The target is an SH3b domain-containing protein from the SAR116 cluster, and the sequence used may be a single domain of it.

Target sequence: MPISTATAQEAKLSVRGSGHPIPRFVTIKFEKANLRAGPGSEYPVLWQYRRLGLPVLVDAEFGVWRKVVDHEGTSGWMRGSLLGLKRNAFVTKGVIKIRAQDNQEARVIAVAERGALLDLETCPKQWCRVAHGDITGWVPRHSIWGIMDGEVIN

Starting minibinder, 91 residues: QEEEEVDENDPNVSVVPAGASDEEAEKLIEKFLKKAKKAKKAGKKVKLRFVLSKDHKKLVDKLYDKNKADAIEFRKKGGGRVVLRVKFWRR

A model of the two together, with the target as the first chain:
């Protein structure tokens, strides 16, 4: 399992049992998805997400349940069937510029507003390649939610 | 599940009366959602709460879909009531 992040992240990965890395980013694949207080249908719903494609970070597993954290730090449990391995980027802080190349001098080809969801294609270094519709371009890796510190997506 | 203590006289709290018709409930919910969305657009951080009966919950789902809510917090309130808070992340 070739994940190299801060030492705490490596320790978390050693605890998982499902064959998938922990932590990992996944996406919500339904328009309505319950976040529960615990790993079971008997636990109360804390939040219902209404954003198809929202990236969330899985940091624990129990059976079919996944403990997730969203971009605001809210955590809870979701049934794994609500989640997919697709990678998305979510714009959380403000307007970001999507550029033709992976540097700050490159031509701006589009603008993504706060709350935008983008396909996350690659993150080889300090820039991530993202897509939405016919637009494909580059954004700084720290301008989006959906990619872990030090994570490489080729 | 924890019950939420809510001051129903708080101007940031909207209450749908238990006996309200679906039409009356819909108007109150829509007014509340517009207020919340306007406050968010203006950059205000307000804790807006909506108190309603479980019988009106499906109507809230319809109205939240119409108004593009991104997340809904649920808390129990005694007497068959719930407290809701709505988040808007989309522009």

The target site comprises strand residues L46 to Y49, L54, D70, T74, F90, E113 and G115, together with loop residues K32, P44, R50, R51, H71, E72 and R114. All structures and binding effects described here are computed and would need confirmation by experiment.

## Variant 1: E73Q

E73Q replaces an acid with an amide in binder strand 3. The starting design has no reliable binding pose, so the contacts of E73 cannot be assigned. Relative to the start, the variant is predicted to bind far better, and it becomes the current lead. Q73 hydrogen-bonds to the backbone of target L46 and rests against W47. A negative charge is probably costly against this backbone and aromatic ring.

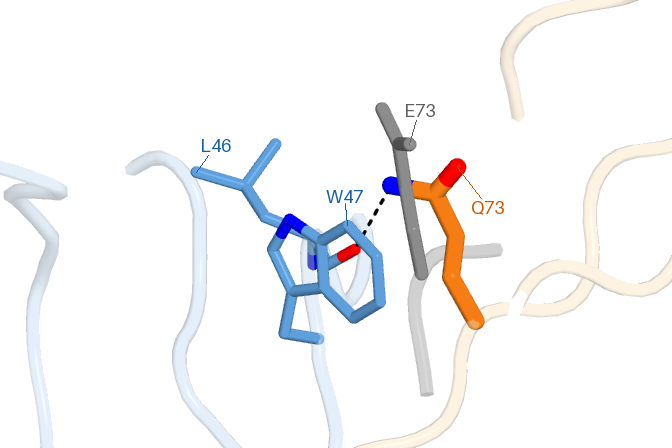
E73Q, with the old side chain in gray, the new one in orange, and target L46 and W47 in blue. The close-ups each come from a single predicted structure, whose polar contacts are dashed; the text counts only contacts that most of the models share.

## Variant 2: V86F

V86F enlarges a strand 4 residue that only grazes target W47. The replacement is expected to weaken the complex and is dropped. F86 makes the same marginal contact, so the ring appears to add bulk without adding interface.

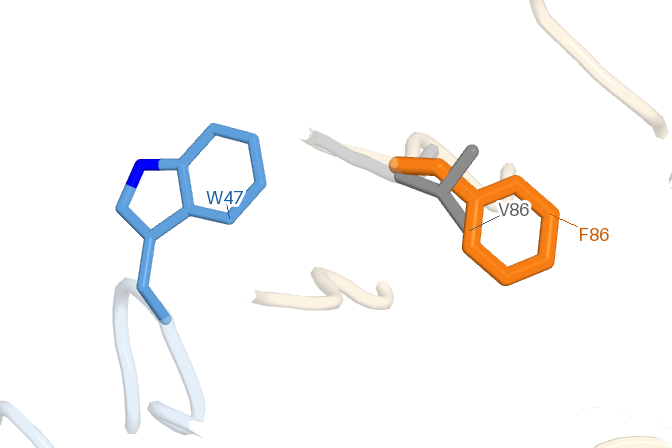
V86F beside target W47.

## Variant 3: K40A

K40A shortens a helix 1 lysine that has no persistent target contact. Under K40A, predicted affinity goes up, and the replacement joins E73Q in the current lead. A40 makes only a glancing contact with target R114, which does not explain the gain.

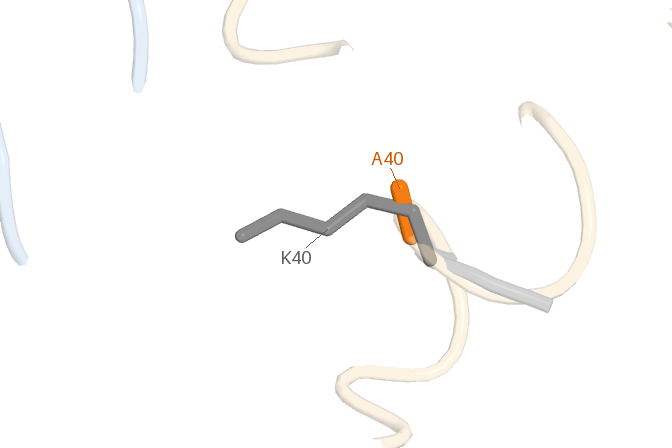
K40A, with no target residue near enough to be drawn.

## Variant 4: K87W

K87W replaces a strand 4 lysine that lies against target W47 and forms a salt bridge with E72. The change is computed to be strongly destabilizing for binding and is not kept. No reliable pose remains. Lysine probably suits this position because it offers both an aliphatic stem for the ring and a charged tip for the acid.

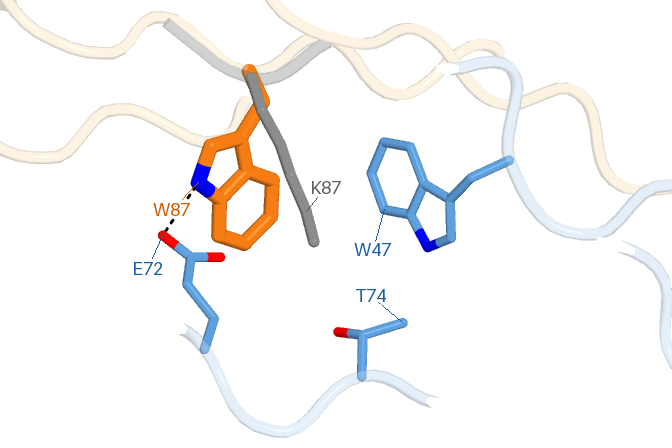
K87W with target W47, E72 and T74.

## Variant 5: R91E

R91E reverses the charge of the binder's last residue, which contacts target E113 and sits near the similarly charged R114. If tested, the variant is predicted to come out about level with the current lead, which keeps R91. E91 gains a salt bridge and a backbone hydrogen bond with R114 but places its charge near E113. Attraction and repulsion plausibly offset each other for either residue.

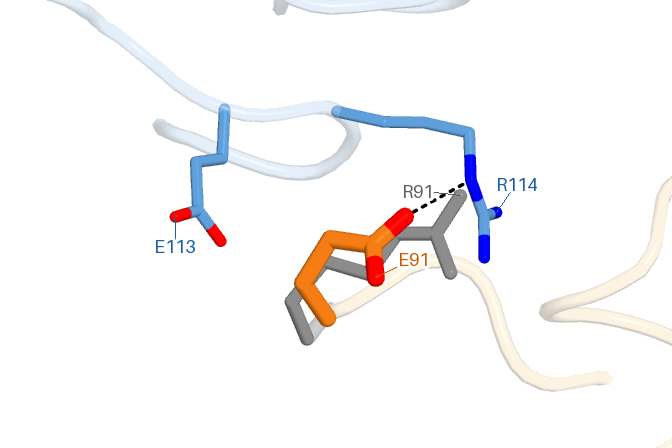
R91E with target E113 and R114.

## Variant 6: D70W

D70W replaces a binder strand 3 aspartate that pairs with the backbone of target R50 and forms a salt bridge with R51. Against the current lead, predicted binding is worse, and the aspartate stays.

W70 keeps the backbone bond and contacts target Y49, D70, H71 and E72, but the salt bridge is gone. Binder W89 also loses its contacts with Y49 and L54 and its hydrogen bond to E72, while picking up G115. The two tryptophans appear to compete for one surface.

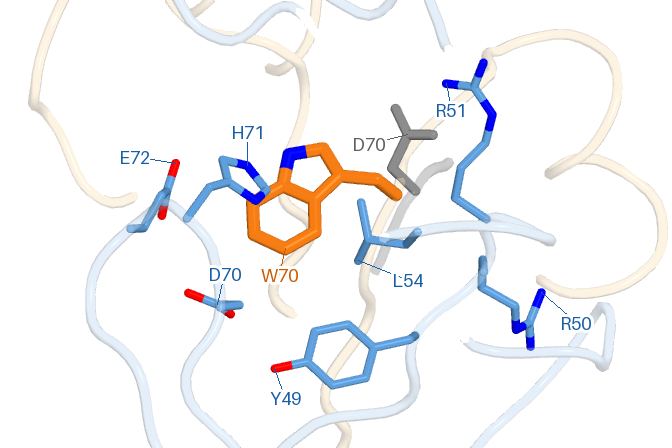
Binder D70W among target Y49, R50, R51, L54, D70, H71 and E72.

## Variant 7: W89P

W89P replaces a loop tryptophan that nestles among target Y49, L54, H71, E72 and F90 and hydrogen-bonds to E72. It is expected to weaken the complex greatly and is discarded. P89 contacts G115 instead, and neighbouring binder R90 loses its contacts with R51 and the R50 backbone. Proline is probably too small to cover this largely nonpolar patch and may also redirect the loop.

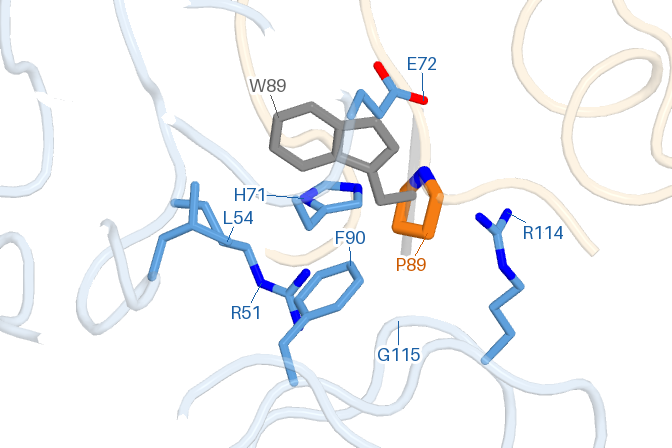
W89P with target residues including L54, H71, E72, F90 and G115.

## Variant 8: A69Q

A69Q lengthens a loop residue that lightly brushes target R50. Under A69Q, predicted affinity falls sharply, so alanine is retained. The variant has no dependable pose. A longer side chain may crowd the adjacent strand pairing, although alanine's slight contact does not establish a cause.

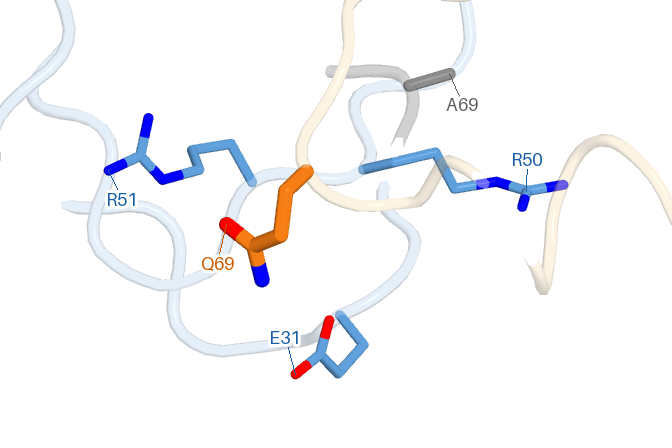
A69Q laid onto the earlier design's pose, near target E31, R50 and R51.

## Variant 9: D70Q

D70Q puts a neutral amide in place of the binder aspartate that engages target R51 and the R50 backbone. The computed effect on binding is strongly destabilizing, and the current lead stands. No pose can be assigned with confidence. Both replacements at this position remove the acid, suggesting that the R51 salt bridge matters. Tryptophan's added packing may explain its smaller penalty.

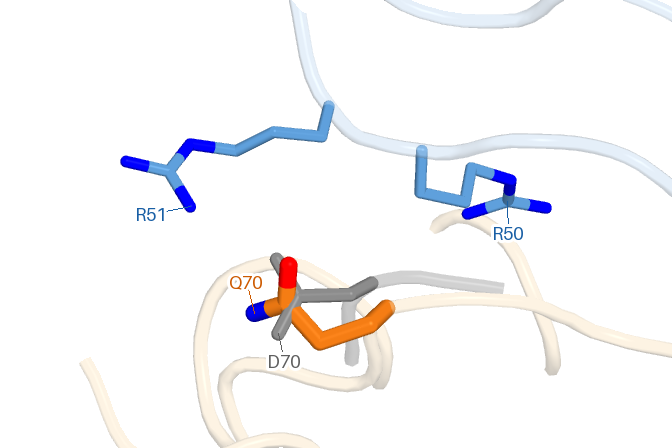
D70Q beside target R50 and R51.

## Variant 10: V86R

V86R introduces a long, charged side chain where valine skims target W47. If tested, it is expected to finish far behind the current lead, and it is not adopted. The binder no longer docks reliably. Valine's faint contact cannot account for this, but its β-branched shape may support strand 4.

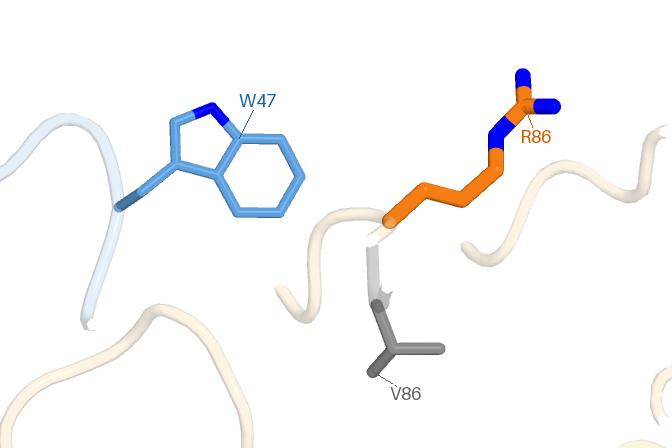
V86R laid onto the earlier design's pose, with target W47.

## Variant 11: K87M

K87M substitutes an uncharged chain of similar length for the lysine that spans target W47 and E72. Compared with the current lead, modelled binding is far worse, and K87 remains. As with tryptophan, no trustworthy pose emerges. Since methionine could still offer nonpolar packing, the charge pairing with E72 is the likely requirement.

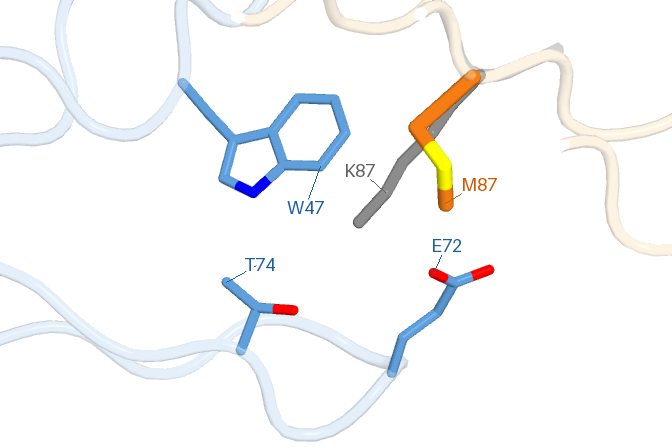
K87M with target W47, E72 and T74.

## Variant 12: Y64A

Y64A removes a helix 2 aromatic ring that leans on target R50. The replacement is expected to strengthen the complex greatly and is carried forward with E73Q and K40A.

A64 still contacts R50. In addition, the backbone of binder D61 now hydrogen-bonds to R50, and binder D65 forms salt bridges with target K32 and R50. The smaller side chain apparently lets its neighbours reach these basic residues.

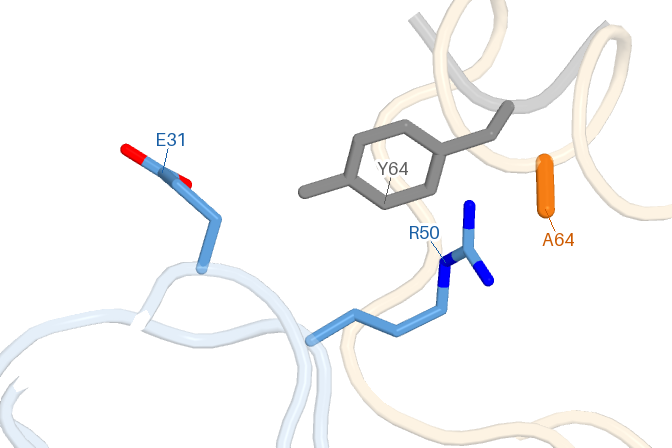
Y64A near target E31 and R50.

## Variant 13: V86F

V86F is now made in the lead carrying Y64A, where valine still has minimal contact with target W47. Predicted affinity drops steeply, and valine is kept. F86 has no lasting target contact, although binder I72 gains packing against target Q48. The contacts do not explain the loss, but all the results at position 86 fit a structural role for valine within the binder.

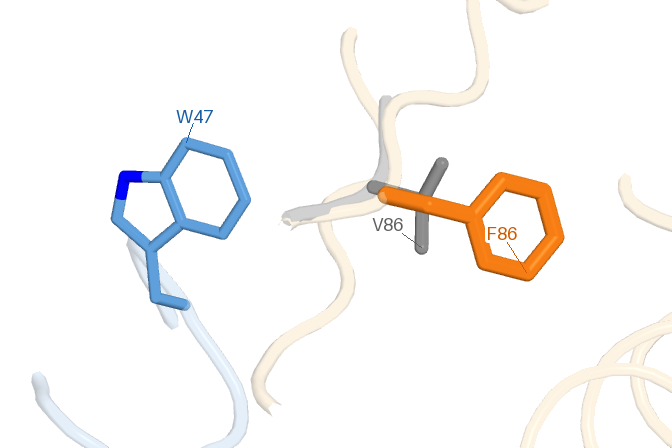
V86F shown with target W47.

## Variant 14: Q73K

Q73K replaces the glutamine that contacts target W47 and hydrogen-bonds to the L46 backbone. The change is computed to be roughly neutral for binding, and the current lead keeps Q73. K73 lies against L46 and W47 without that hydrogen bond. The benefit of E73Q may therefore owe more to removing the acid than to forming a particular bond.

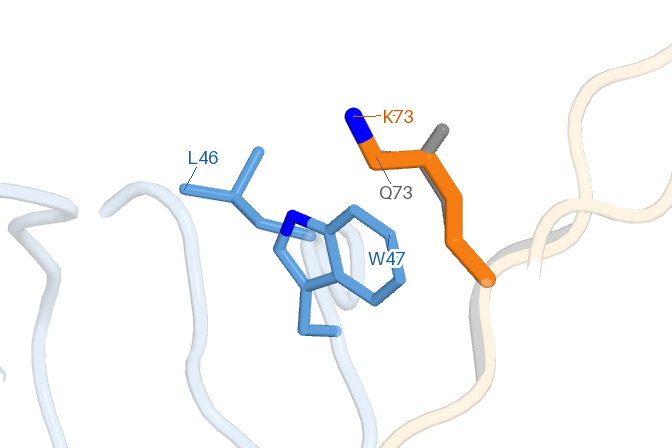
Q73K beside target L46 and W47.

## Variant 15: A64E

A64E places an acid where alanine sits against target R50. If tested, it is predicted to fall behind the current lead, so A64 stays. E64 forms its own salt bridge with R50, but the backbone hydrogen bond from binder D61 and the salt bridges from D65 are lost. Like tyrosine, the larger glutamate seems to obstruct a more favorable network.

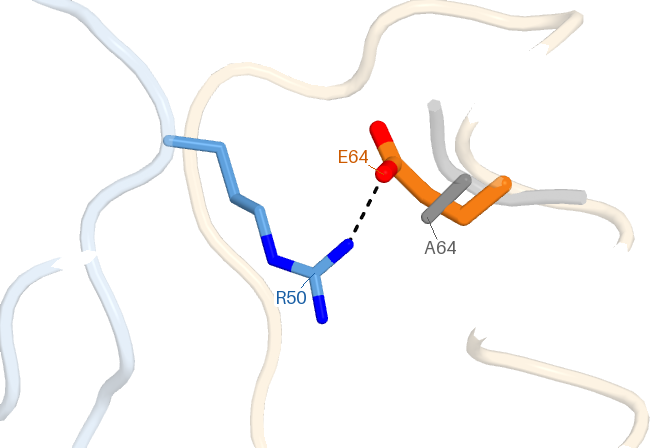
A64E beside target R50.

## Final design and target preferences

The best design overall carries E73Q, K40A and Y64A. It has a confidently modelled interface and is predicted to bind far better than the start.

Final sequence: QEEEEVDENDPNVSVVPAGASDEEAEKLIEKFLKKAKKAAKAGKKVKLRFVLSKDHKKLVDKLADKNKADAIQFRKKGGGRVVLRVKFWRR

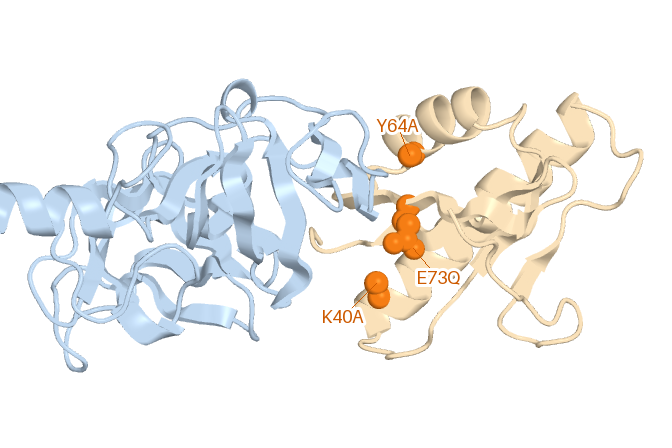
The whole final complex, with the target in pale blue, the binder in pale orange and the side chains changed by E73Q, K40A and Y64A as orange spheres.

The predictions favor a binder strand that pairs with the target backbone, here through binder D70 and I72 opposite target R50 and Q48. Binder A71, Q73, R85 and K87 gather around target W47, while a large aromatic side chain, binder W89, covers the patch formed by target Y49, L54, H71, E72 and F90.

The favored charges are local. Binder acids D61 and D65 meet target K32 and R50, binder D70 meets R51, and binder K87 meets E72. Position 64 does best with a small alanine, and position 73 accepts glutamine or lysine. Alanine at 40 and 69 and valine at 86 are preferred despite little target contact, whereas position 91 tolerates either charge.

The predictions argue against an acid at binder position 73, larger side chains at 64, 69 or 86, loss of charge at 70 or 87, and proline at 89. They also caution against gaining a contact at the expense of those that other binder residues already make.